Designing a nanobody against a glutaredoxin-like protein from Nakaseomyces

A phenylalanine sits in a surface loop of this glutaredoxin-like protein from Nakaseomyces, offering its aromatic ring to a binder, here a nanobody.

Target: MRSCLPRRLIQTATTGVSKGGVKLTLFSKPQCGLCEEAKEIIEDVLESDAIPKHNISMNIVNINQLNNKKWWDLYCFDIPVLHIEKDNDKESLFKMMHRIDEDVLVDKIQTYLK

Starting nanobody: QVQLQESGGGLVQAGGSLRLSCAASGRTFGLDLMGWFRQAPGKEREFVAAVEISDGITYYADSVKGRFTISRDNAKNTVFLQMNSLKPEDTAVYYCAGRDDGYDESYSGPRTYWGKGTQVTVSS

Modelled complex:
């Protein structure tokens, strides 16, 4: 039985993060006005000249999904919640809740990328 | 501008029942979720139950599922927590919470509201 996995897929991702990056996680739900506002603010920040276009990841968690009950129980009355973390630093967690202050978000990302 | 007023707390023997009420007043038209949290002395606040205001979908913490029932009145500005088969572990201050959907862009105030709490004490 031959392997179906091409060797090129095993090669290192040459776009790997050499200096560590910043991970953004937005906890949200459908039909949430503040969540929509937060997404727009975050997108505007990530598209601005103040923020580099690499070394930043963004993930959106829908707390209404059944596999996200842990996050529902924590954040159901606080959404949107934004986690900002440095890669490889579990103690770096910074939270913003309800409304996302654009200036604070820019400052935290810039600080974490230094 | 939403005020939440809890009532119905008290002292009850284990195995007994209590019914909590929470009335919302003020700018309530944007509320999309109401529910209950509880906090025992020396512990973190924990989720208990919630109900979506428009469609009535309910949510429960695992520790209360099957014993507690959340409901709402026809006007959708009062929620109730029926607590049956109470245990000493249910002893806590119970807080009502309300969540605004965030679509009224003319409103810049808080989007999460809390009541002052009502004490529930379950004796062994």
């Amino acid at each position: 039985m031959r392997s179906c996995l091409p060797r090129r897929l095993i090669q290192t991702a040459t776009t790997g993060v050499s200096k560590g990056g910043v991970k953004l996680t937005l906890f949200s739900k459908p039909q949430c006005g503040l969540c929509e506002e937060a997404k727009e603010i975050i997108e505007d920040v990530l598209e601005s000249d103040a923020i580099p276009k690499h070394n930043i990841s963004m993930n959106i968690v829908n707390i209404n999904q059944l596999n996200n009950k842990k996050w529902w129980d924590l954040y159901c009355f606080d959404i949107p919640v934004l986690h900002i973390e440095k890669d490889n630093d579990k103690e770096s967690l910074f939270k913003m809740m309800h409304r996302i202050d654009e200036d604070v978000l820019v400052d935290k990302i810039q600080t974490y990328l230094k | 501008q939403v005020q939440l007023q809890e009532s119905g707390g008290g002292l009850v023997q284990a195995g007994g029942s209590l019914r909590l009420s929470c009335a919302a007043s003020g700018r309530t038209f944007g509320l999309d979720l109401m529910g209950w949290f509880r906090q025992a002395p020396g512990k973190e606040r924990e989720f208990v139950a919630a109900v979506e205001i428009s469609d009535g979908i309910t949510y429960y913490a695992d520790s209360v599922k099957g014993r507690f029932t959340i409901s709402r009145d026809n006007a959708k500005n009062t929620v109730f927590l029926q607590m049956n088969s109470l245990k000493p572990e249910d002893t806590a201050v119970y807080y009502c919470a309300g969540r605004d959907d965030g679509y009224d862009e003319s409103y810049s105030g808080p989007r999460t509201y809390w009541g002052k709490g009502t004490q529930v004490t379950v004796s062994s």

Every structure and outcome here is a computed prediction, untested by experiment. Numbering runs sequentially along each chain, not by an antibody scheme.

That phenylalanine is the target's F77. The nanobody initially surrounds it with L33 from CDR1, F37 from the framework, A50 from CDR2, and A97, R99 and T112 from CDR3. Nearby on the target lie the helical W72 and a stretch from K29 to L34. All swaps are in the nanobody, and each mutant is compared with the reference, the best design so far.

1. What happens with Y59V in CDR2 and T112Y in CDR3? Result: The pair is predicted to be severely damaging, and the mutant cannot be placed reliably. In the reference, Y59 rests against the target's W72, while T112 touches the target's F77 and hydrogen-bonds to its backbone. Valine may be too short for the first job, or tyrosine too bulky for the second.

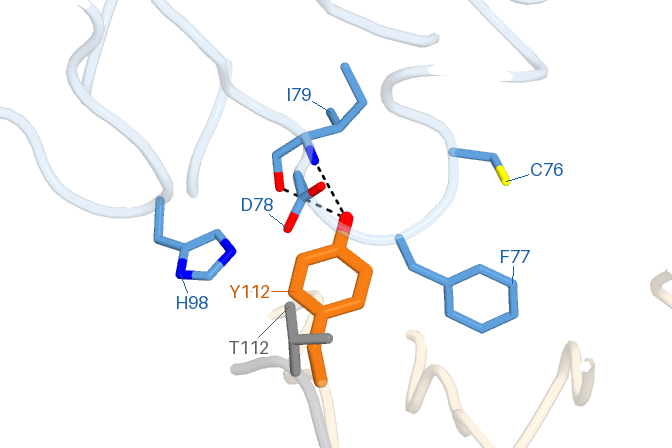
T112Y near the target's F77, D78 and H98, with the old side chain gray, the new one orange and target residues blue. Dashes in these pictures mark polar contacts in a single prediction; the text goes by what most predictions agree on, which may be fewer bonds.

2. How do L33V in CDR1 and D101T in CDR3 fare? Result: This is a much poorer predicted binder, with no dependable placement. L33 spans the target's W72 and F77, and the shorter valine may not reach both. D101 bonds to the target's G33 backbone to backbone, so threonine could disturb that link only indirectly.

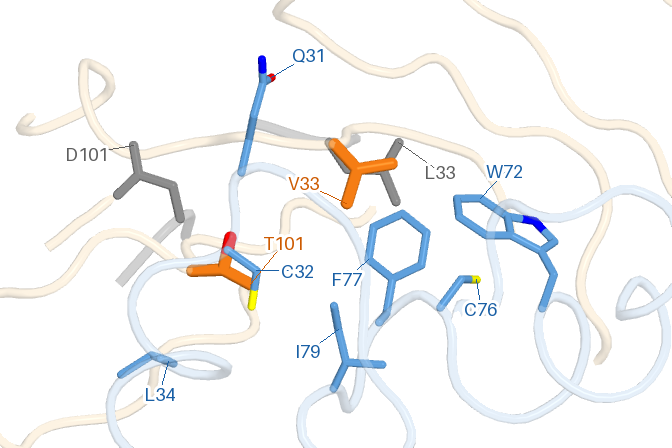
D101T and L33V near the target's C32, L34, W72 and F77.

3. What comes of combining L33W, R99M, G102M and R111Y? Result: The modelled interface deteriorates sharply, leaving the binding position uncertain. The nanobody's R99 lies against the target's K29, F77 and I79 and hydrogen-bonds to the backbone of C76, which methionine's side chain cannot do. Added bulk at 33, beside the target's aromatic rings, or at 102 and 111, near its L34, could also be responsible.

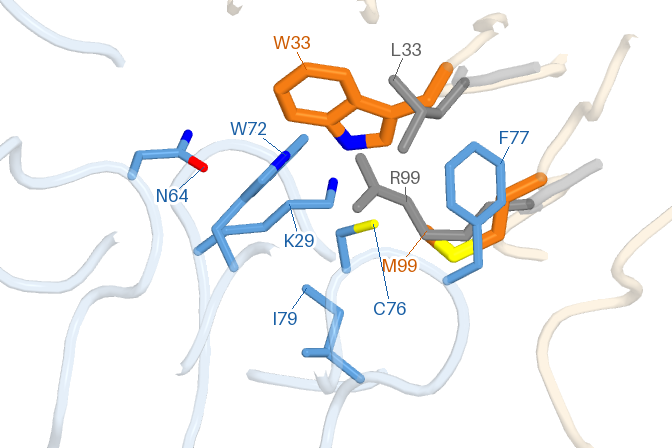
R99M and L33W near the target's K29, W72, F77 and I79.

4. Where do L33F, G35L, Y59V and R99D lead? Result: They give a far poorer predicted binder that finds no convincing orientation. Aspartate at 99 might seem a good partner for the target's K29, but it gives up arginine's long contact surface. Meanwhile, leucine may crowd the target's F77 where G35 only grazes it. No single swap can be blamed.

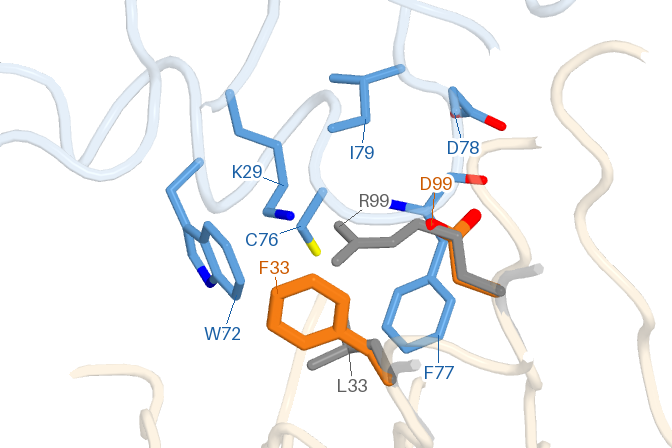
R99D and L33F, laid onto the reference pose, near the target's K29, W72 and F77.

5. What about L33V with S108G in CDR3? Result: The predicted damage is large, and no reliable complex emerges. S108 only brushes the target's R99, so suspicion falls on shortening the leucine that bridges the target's W72 and F77. Glycine could also loosen CDR3, however.

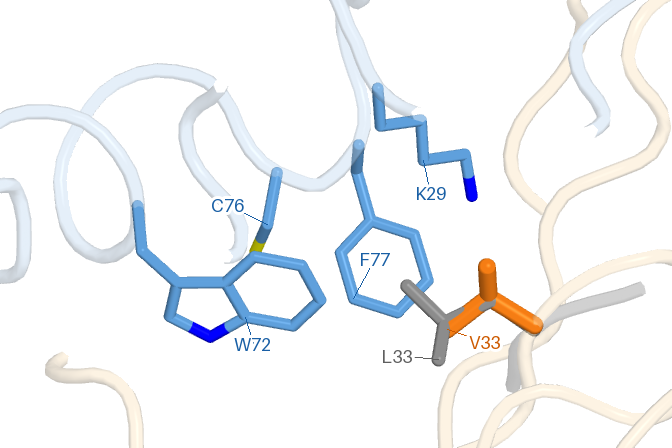
L33V near the target's W72, C76 and F77.

6. How does CDR3 respond to A97V and R99S? Result: The swaps are predicted to be advantageous, and this mutant becomes the reference. Both positions still touch the target's F77, and T112 gains a hydrogen bond to the target's D78. Serine gives up arginine's contact with the target's I79 and its bond to C76, but also removes a positive charge near K29. That relief, or a snugger fit from valine, may explain the gain.

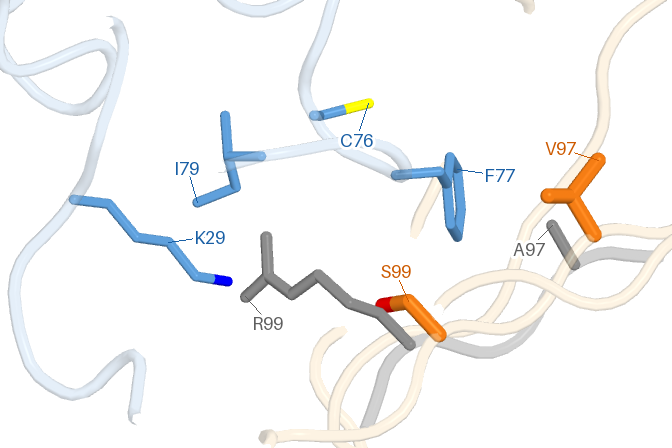
R99S and A97V near the target's K29, C76, F77 and I79.

7. What follows from V97G, S99D, D101P and Y107D, all in CDR3? Result: The modelled interface deteriorates badly, with no trustworthy arrangement. Glycine removes a side chain touching the target's F77, and aspartate puts a charge beside that ring. Proline lacks a backbone NH and may distort the segment bonded to the target's G33. Y107 has little target contact to lose.

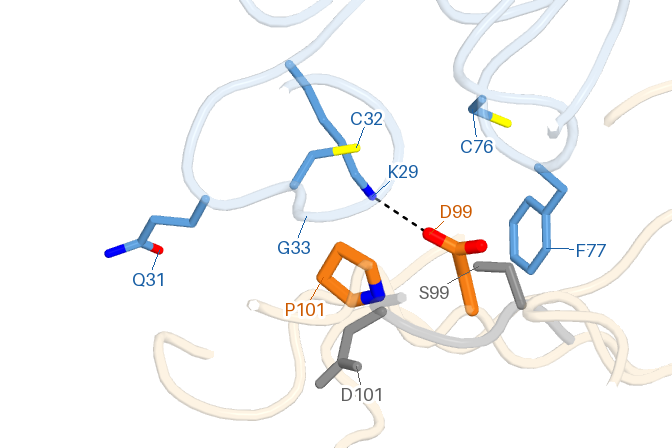
D101P and S99D near the target's K29, G33 and F77.

8. What do L33F and Y107K do together? Result: They make a much poorer predicted binder. F33 touches the target's W72, C76 and F77 as leucine does, while K107 makes no lasting contact. But the nanobody shifts: D32 loses its salt bridge to the target's K29, D101 its bond to G33, and Y103 its contact with Q31. The larger ring may lever these apart, though lysine could contribute.

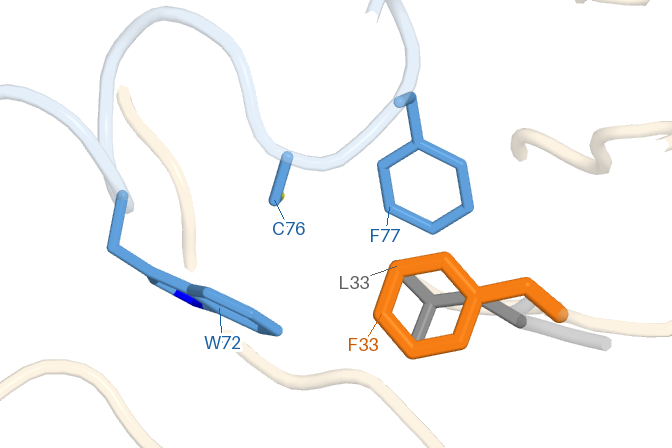
L33F near the target's W72, C76 and F77.

9. How do G35R in CDR1 and T112N in CDR3 compare? Result: They are predicted to be highly damaging, and the placement becomes unreliable. Arginine brings bulk and charge to a position next to the target's F77. T112 now hydrogen-bonds to the target's F77, D78 and H98, and asparagine, though polar, may not reproduce that geometry.

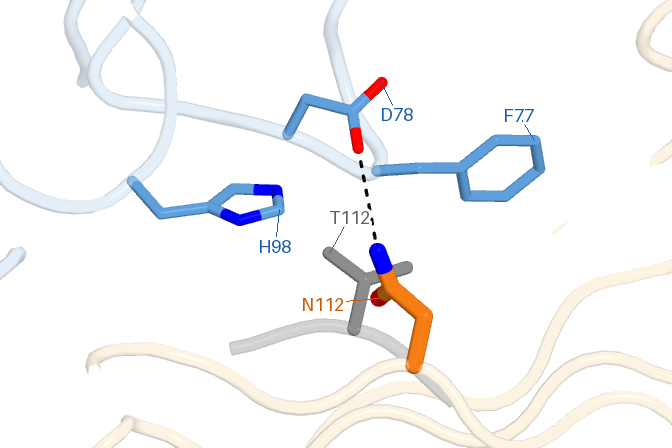
T112N near the target's F77, D78 and H98.

10. What is the effect of A50I, G102F, Y103Q and S108A? Result: Predicted binding falls steeply, without a well-defined complex. A50 sits against the target's F77 and G102 close to its G33 and L34, so larger residues may not fit. Glutamine also removes the Y103 ring, which lies along the target's Q31, C32, G33 and E36.

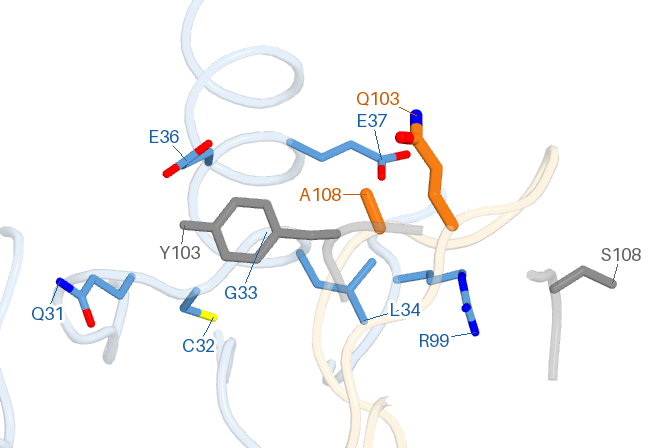
Y103Q and S108A, laid onto the reference pose, near the target's Q31, C32, E36 and R99.

11. And L33V, V97I, Y103M and G109E? Result: Here the modelled interface deteriorates greatly, and its geometry is left in doubt. Two swaps reshape the lining around the target's F77. Methionine lacks the hydroxyl with which Y103 can hydrogen-bond, and glutamate may strain the loop where the G109 backbone bonds to the target's R99. Their effects cannot be separated.

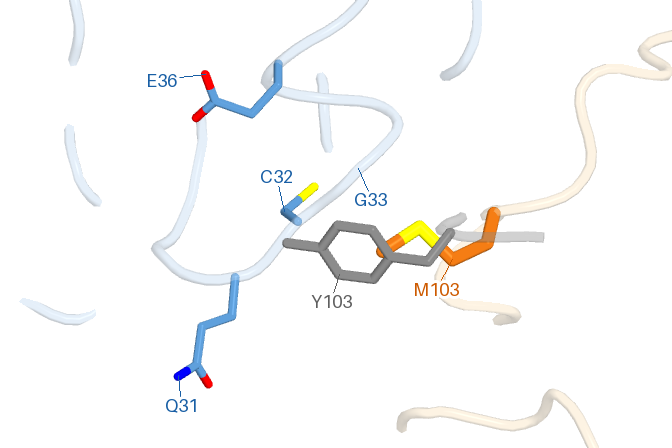
Y103M near the target's Q31, C32, G33 and E36.

12. What happens when G35S accompanies D101E? Result: A far poorer predicted binder emerges, with no settled position. Both swaps are modest: serine adds a small side chain near the target's F77, and glutamate keeps the charge at a position bonded through its backbone to the target's G33. Space may be tight, but the contacts do not explain so large a loss.

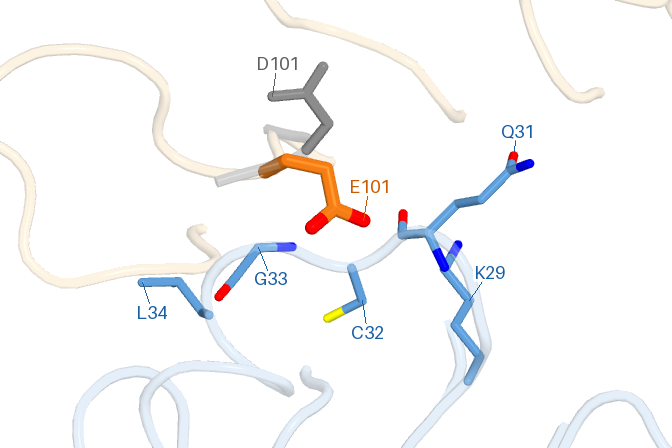
D101E, laid onto the reference pose, near the target's K29, G33 and L34.

13. How does the pairing of Y103L and G109D perform? Result: It is predicted to be very damaging. Leucine only skims the target's G33, losing tyrosine's hydrogen bonds to C32 and E36, and D109 loses glycine's backbone bond to the target's R99. The bonds from D101 to the target's G33 and from R111 to its I79 also disappear, suggesting that CDR3 loosens as a whole.

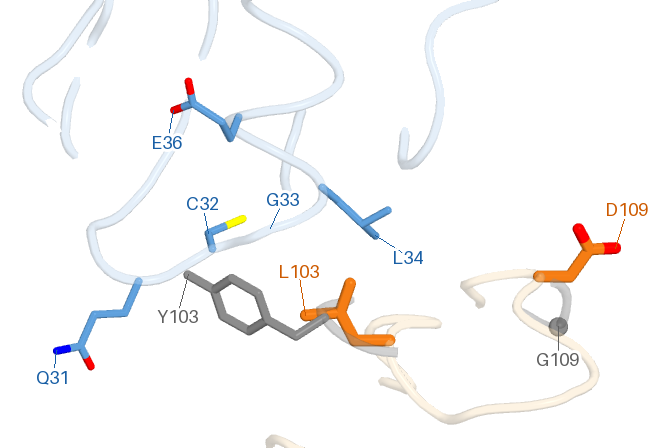
Y103L and G109D near the target's C32, G33, L34 and E36.

14. What do S99G and R111D bring? Result: This mutant is a poorer predicted binder. D111 forms a salt bridge with the target's R99 but loses arginine's bond to the I79 backbone, and G99 hardly reaches the target's F77. The bonds from G109 to the target's R99 and from T112 to its D78 also go. The new charge pair apparently does not make up for the other changes.

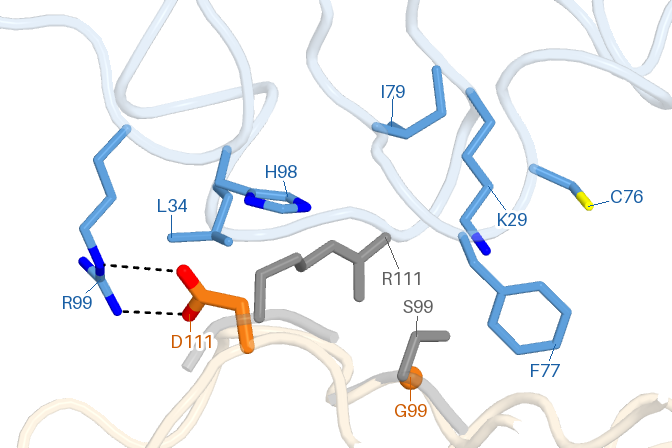
R111D and S99G near the target's L34, F77, I79, H98 and R99.

15. Where do V97F and R111H take the design? Result: The modelled interface deteriorates drastically, and no placement is credible. Position 97 already meets the target's F77, so a phenylalanine there probably competes for room. Histidine also shortens the side chain lying against the target's L34 and H98, and its share is unknown.

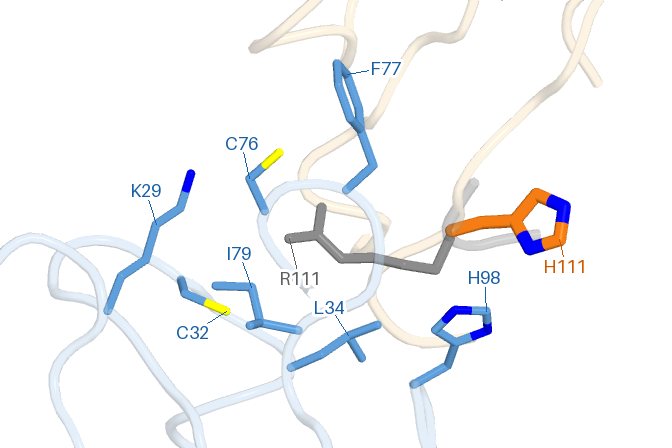
R111H, laid onto the reference pose, near the target's L34, I79 and H98.

16. What results from Y59R in CDR2 and R111P in CDR3? Result: The modelled interface improves, making this the new reference. R59 keeps the contact with the target's W72, plausibly because arginine's flat, charged end suits an aromatic face. P111 still touches the target's L34 and H98, removes a positive charge near K29 and may stiffen the loop. The gain comes despite lost hydrogen bonds from position 111 to the target's I79 and from T112 to its D78.

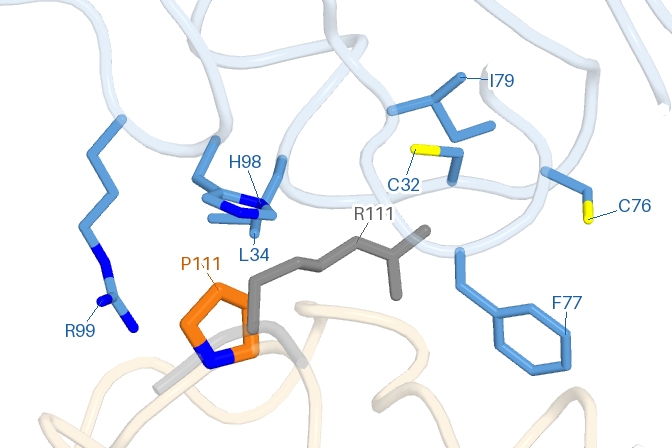
R111P near the target's L34, I79, H98 and R99.

17. What about V97A, S99R, Y103N and Y107F, the first two restoring starting residues? Result: This is a better predicted binder, and it becomes the reference. The nanobody's R99 lies against the target's F77 and I79, now bonding to the I79 backbone, and A97 still meets F77. N103 hydrogen-bonds to the backbone of the target's Q31 and G33, while F107 gains hydrophobic contact with L34. D101 adds a backbone bond to the target's L34 and replaces D32 as the salt-bridge partner of K29, perhaps offsetting the returning arginine's charge. A50 leaves the target's F77 and lies against W72. The benefit belongs to the set.

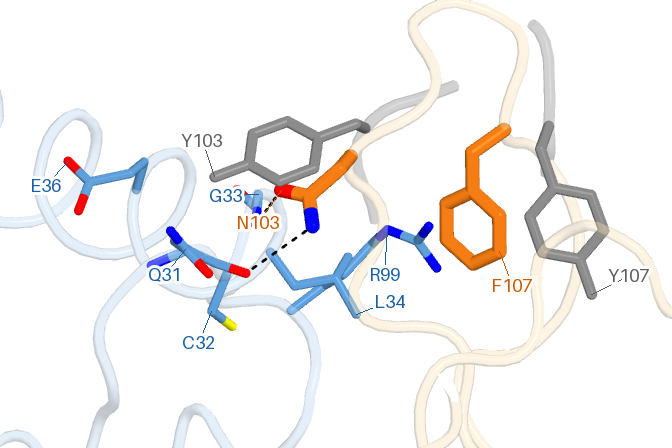
Y103N and Y107F near the target's Q31, G33, L34 and R99.

18. How do A50Q in CDR2 and F107Q in CDR3 fare? Result: These swaps are predicted to be severely damaging, leaving no reliable fit. A50 lies against the target's W72 and F107 against its L34. Glutamine may be too large for the first spot and too polar for the second.

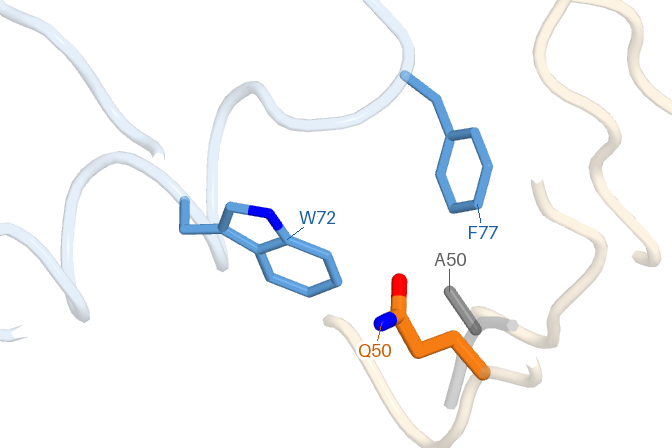
A50Q near the target's W72 and F77.

19. What changes with R59K in CDR2 and D100R in CDR3? Result: The modelled interface deteriorates. K59 still touches the target's W72, and position 100 stays at the fringe of the target's L34, so the contacts offer no clear explanation. Lysine may cover the ring less well, or the charge reversal at 100 may unsettle CDR3.

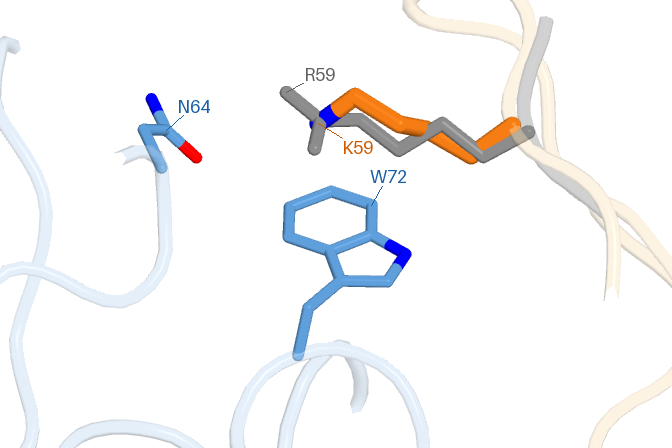
R59K near the target's N64 and W72.

The best design overall is mutant 17, a far better predicted binder than the start, with a confidently modelled interface. It carries Y59R, Y103N, Y107F and R111P.

Final nanobody: QVQLQESGGGLVQAGGSLRLSCAASGRTFGLDLMGWFRQAPGKEREFVAAVEISDGITRYADSVKGRFTISRDNAKNTVFLQMNSLKPEDTAVYYCAGRDDGNDESFSGPPTYWGKGTQVTVSS

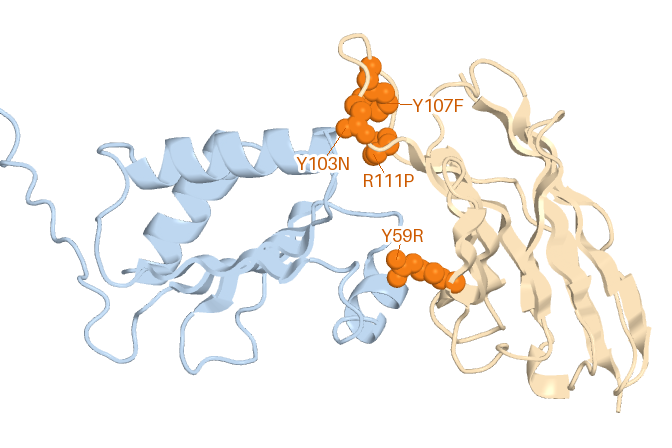
The final complex, with the target pale blue, the nanobody pale orange and side chains differing from the start as orange spheres.

What does this target want? Since every mutant combines swaps, the preferences are inferences. The predictions favor a close-fitting enclosure for the target's F77, made of the nanobody's L33, F37, a small residue at 97, R99 and the hydrogen-bonding T112, with glycine left at 35. Serine also serves at 99 alongside V97. Around the target's W72, they favor L33, F47, a small A50 and arginine at 59, while framework Y60 and D62 engage the target's K69.

In CDR3, the predictions favor D101 to pair with the target's K29 and bond to its backbone at G33 and L34, and a hydrogen-bonding residue at 103, asparagine in the best design. The nonpolar F107 and P111 cover the target's L34. They disfavor resizing L33, adding bulk at 35, 50 or 102, placing a large residue at 97, and replacing T112 or G109, and they give no support to trading an established network of contacts for a new salt bridge.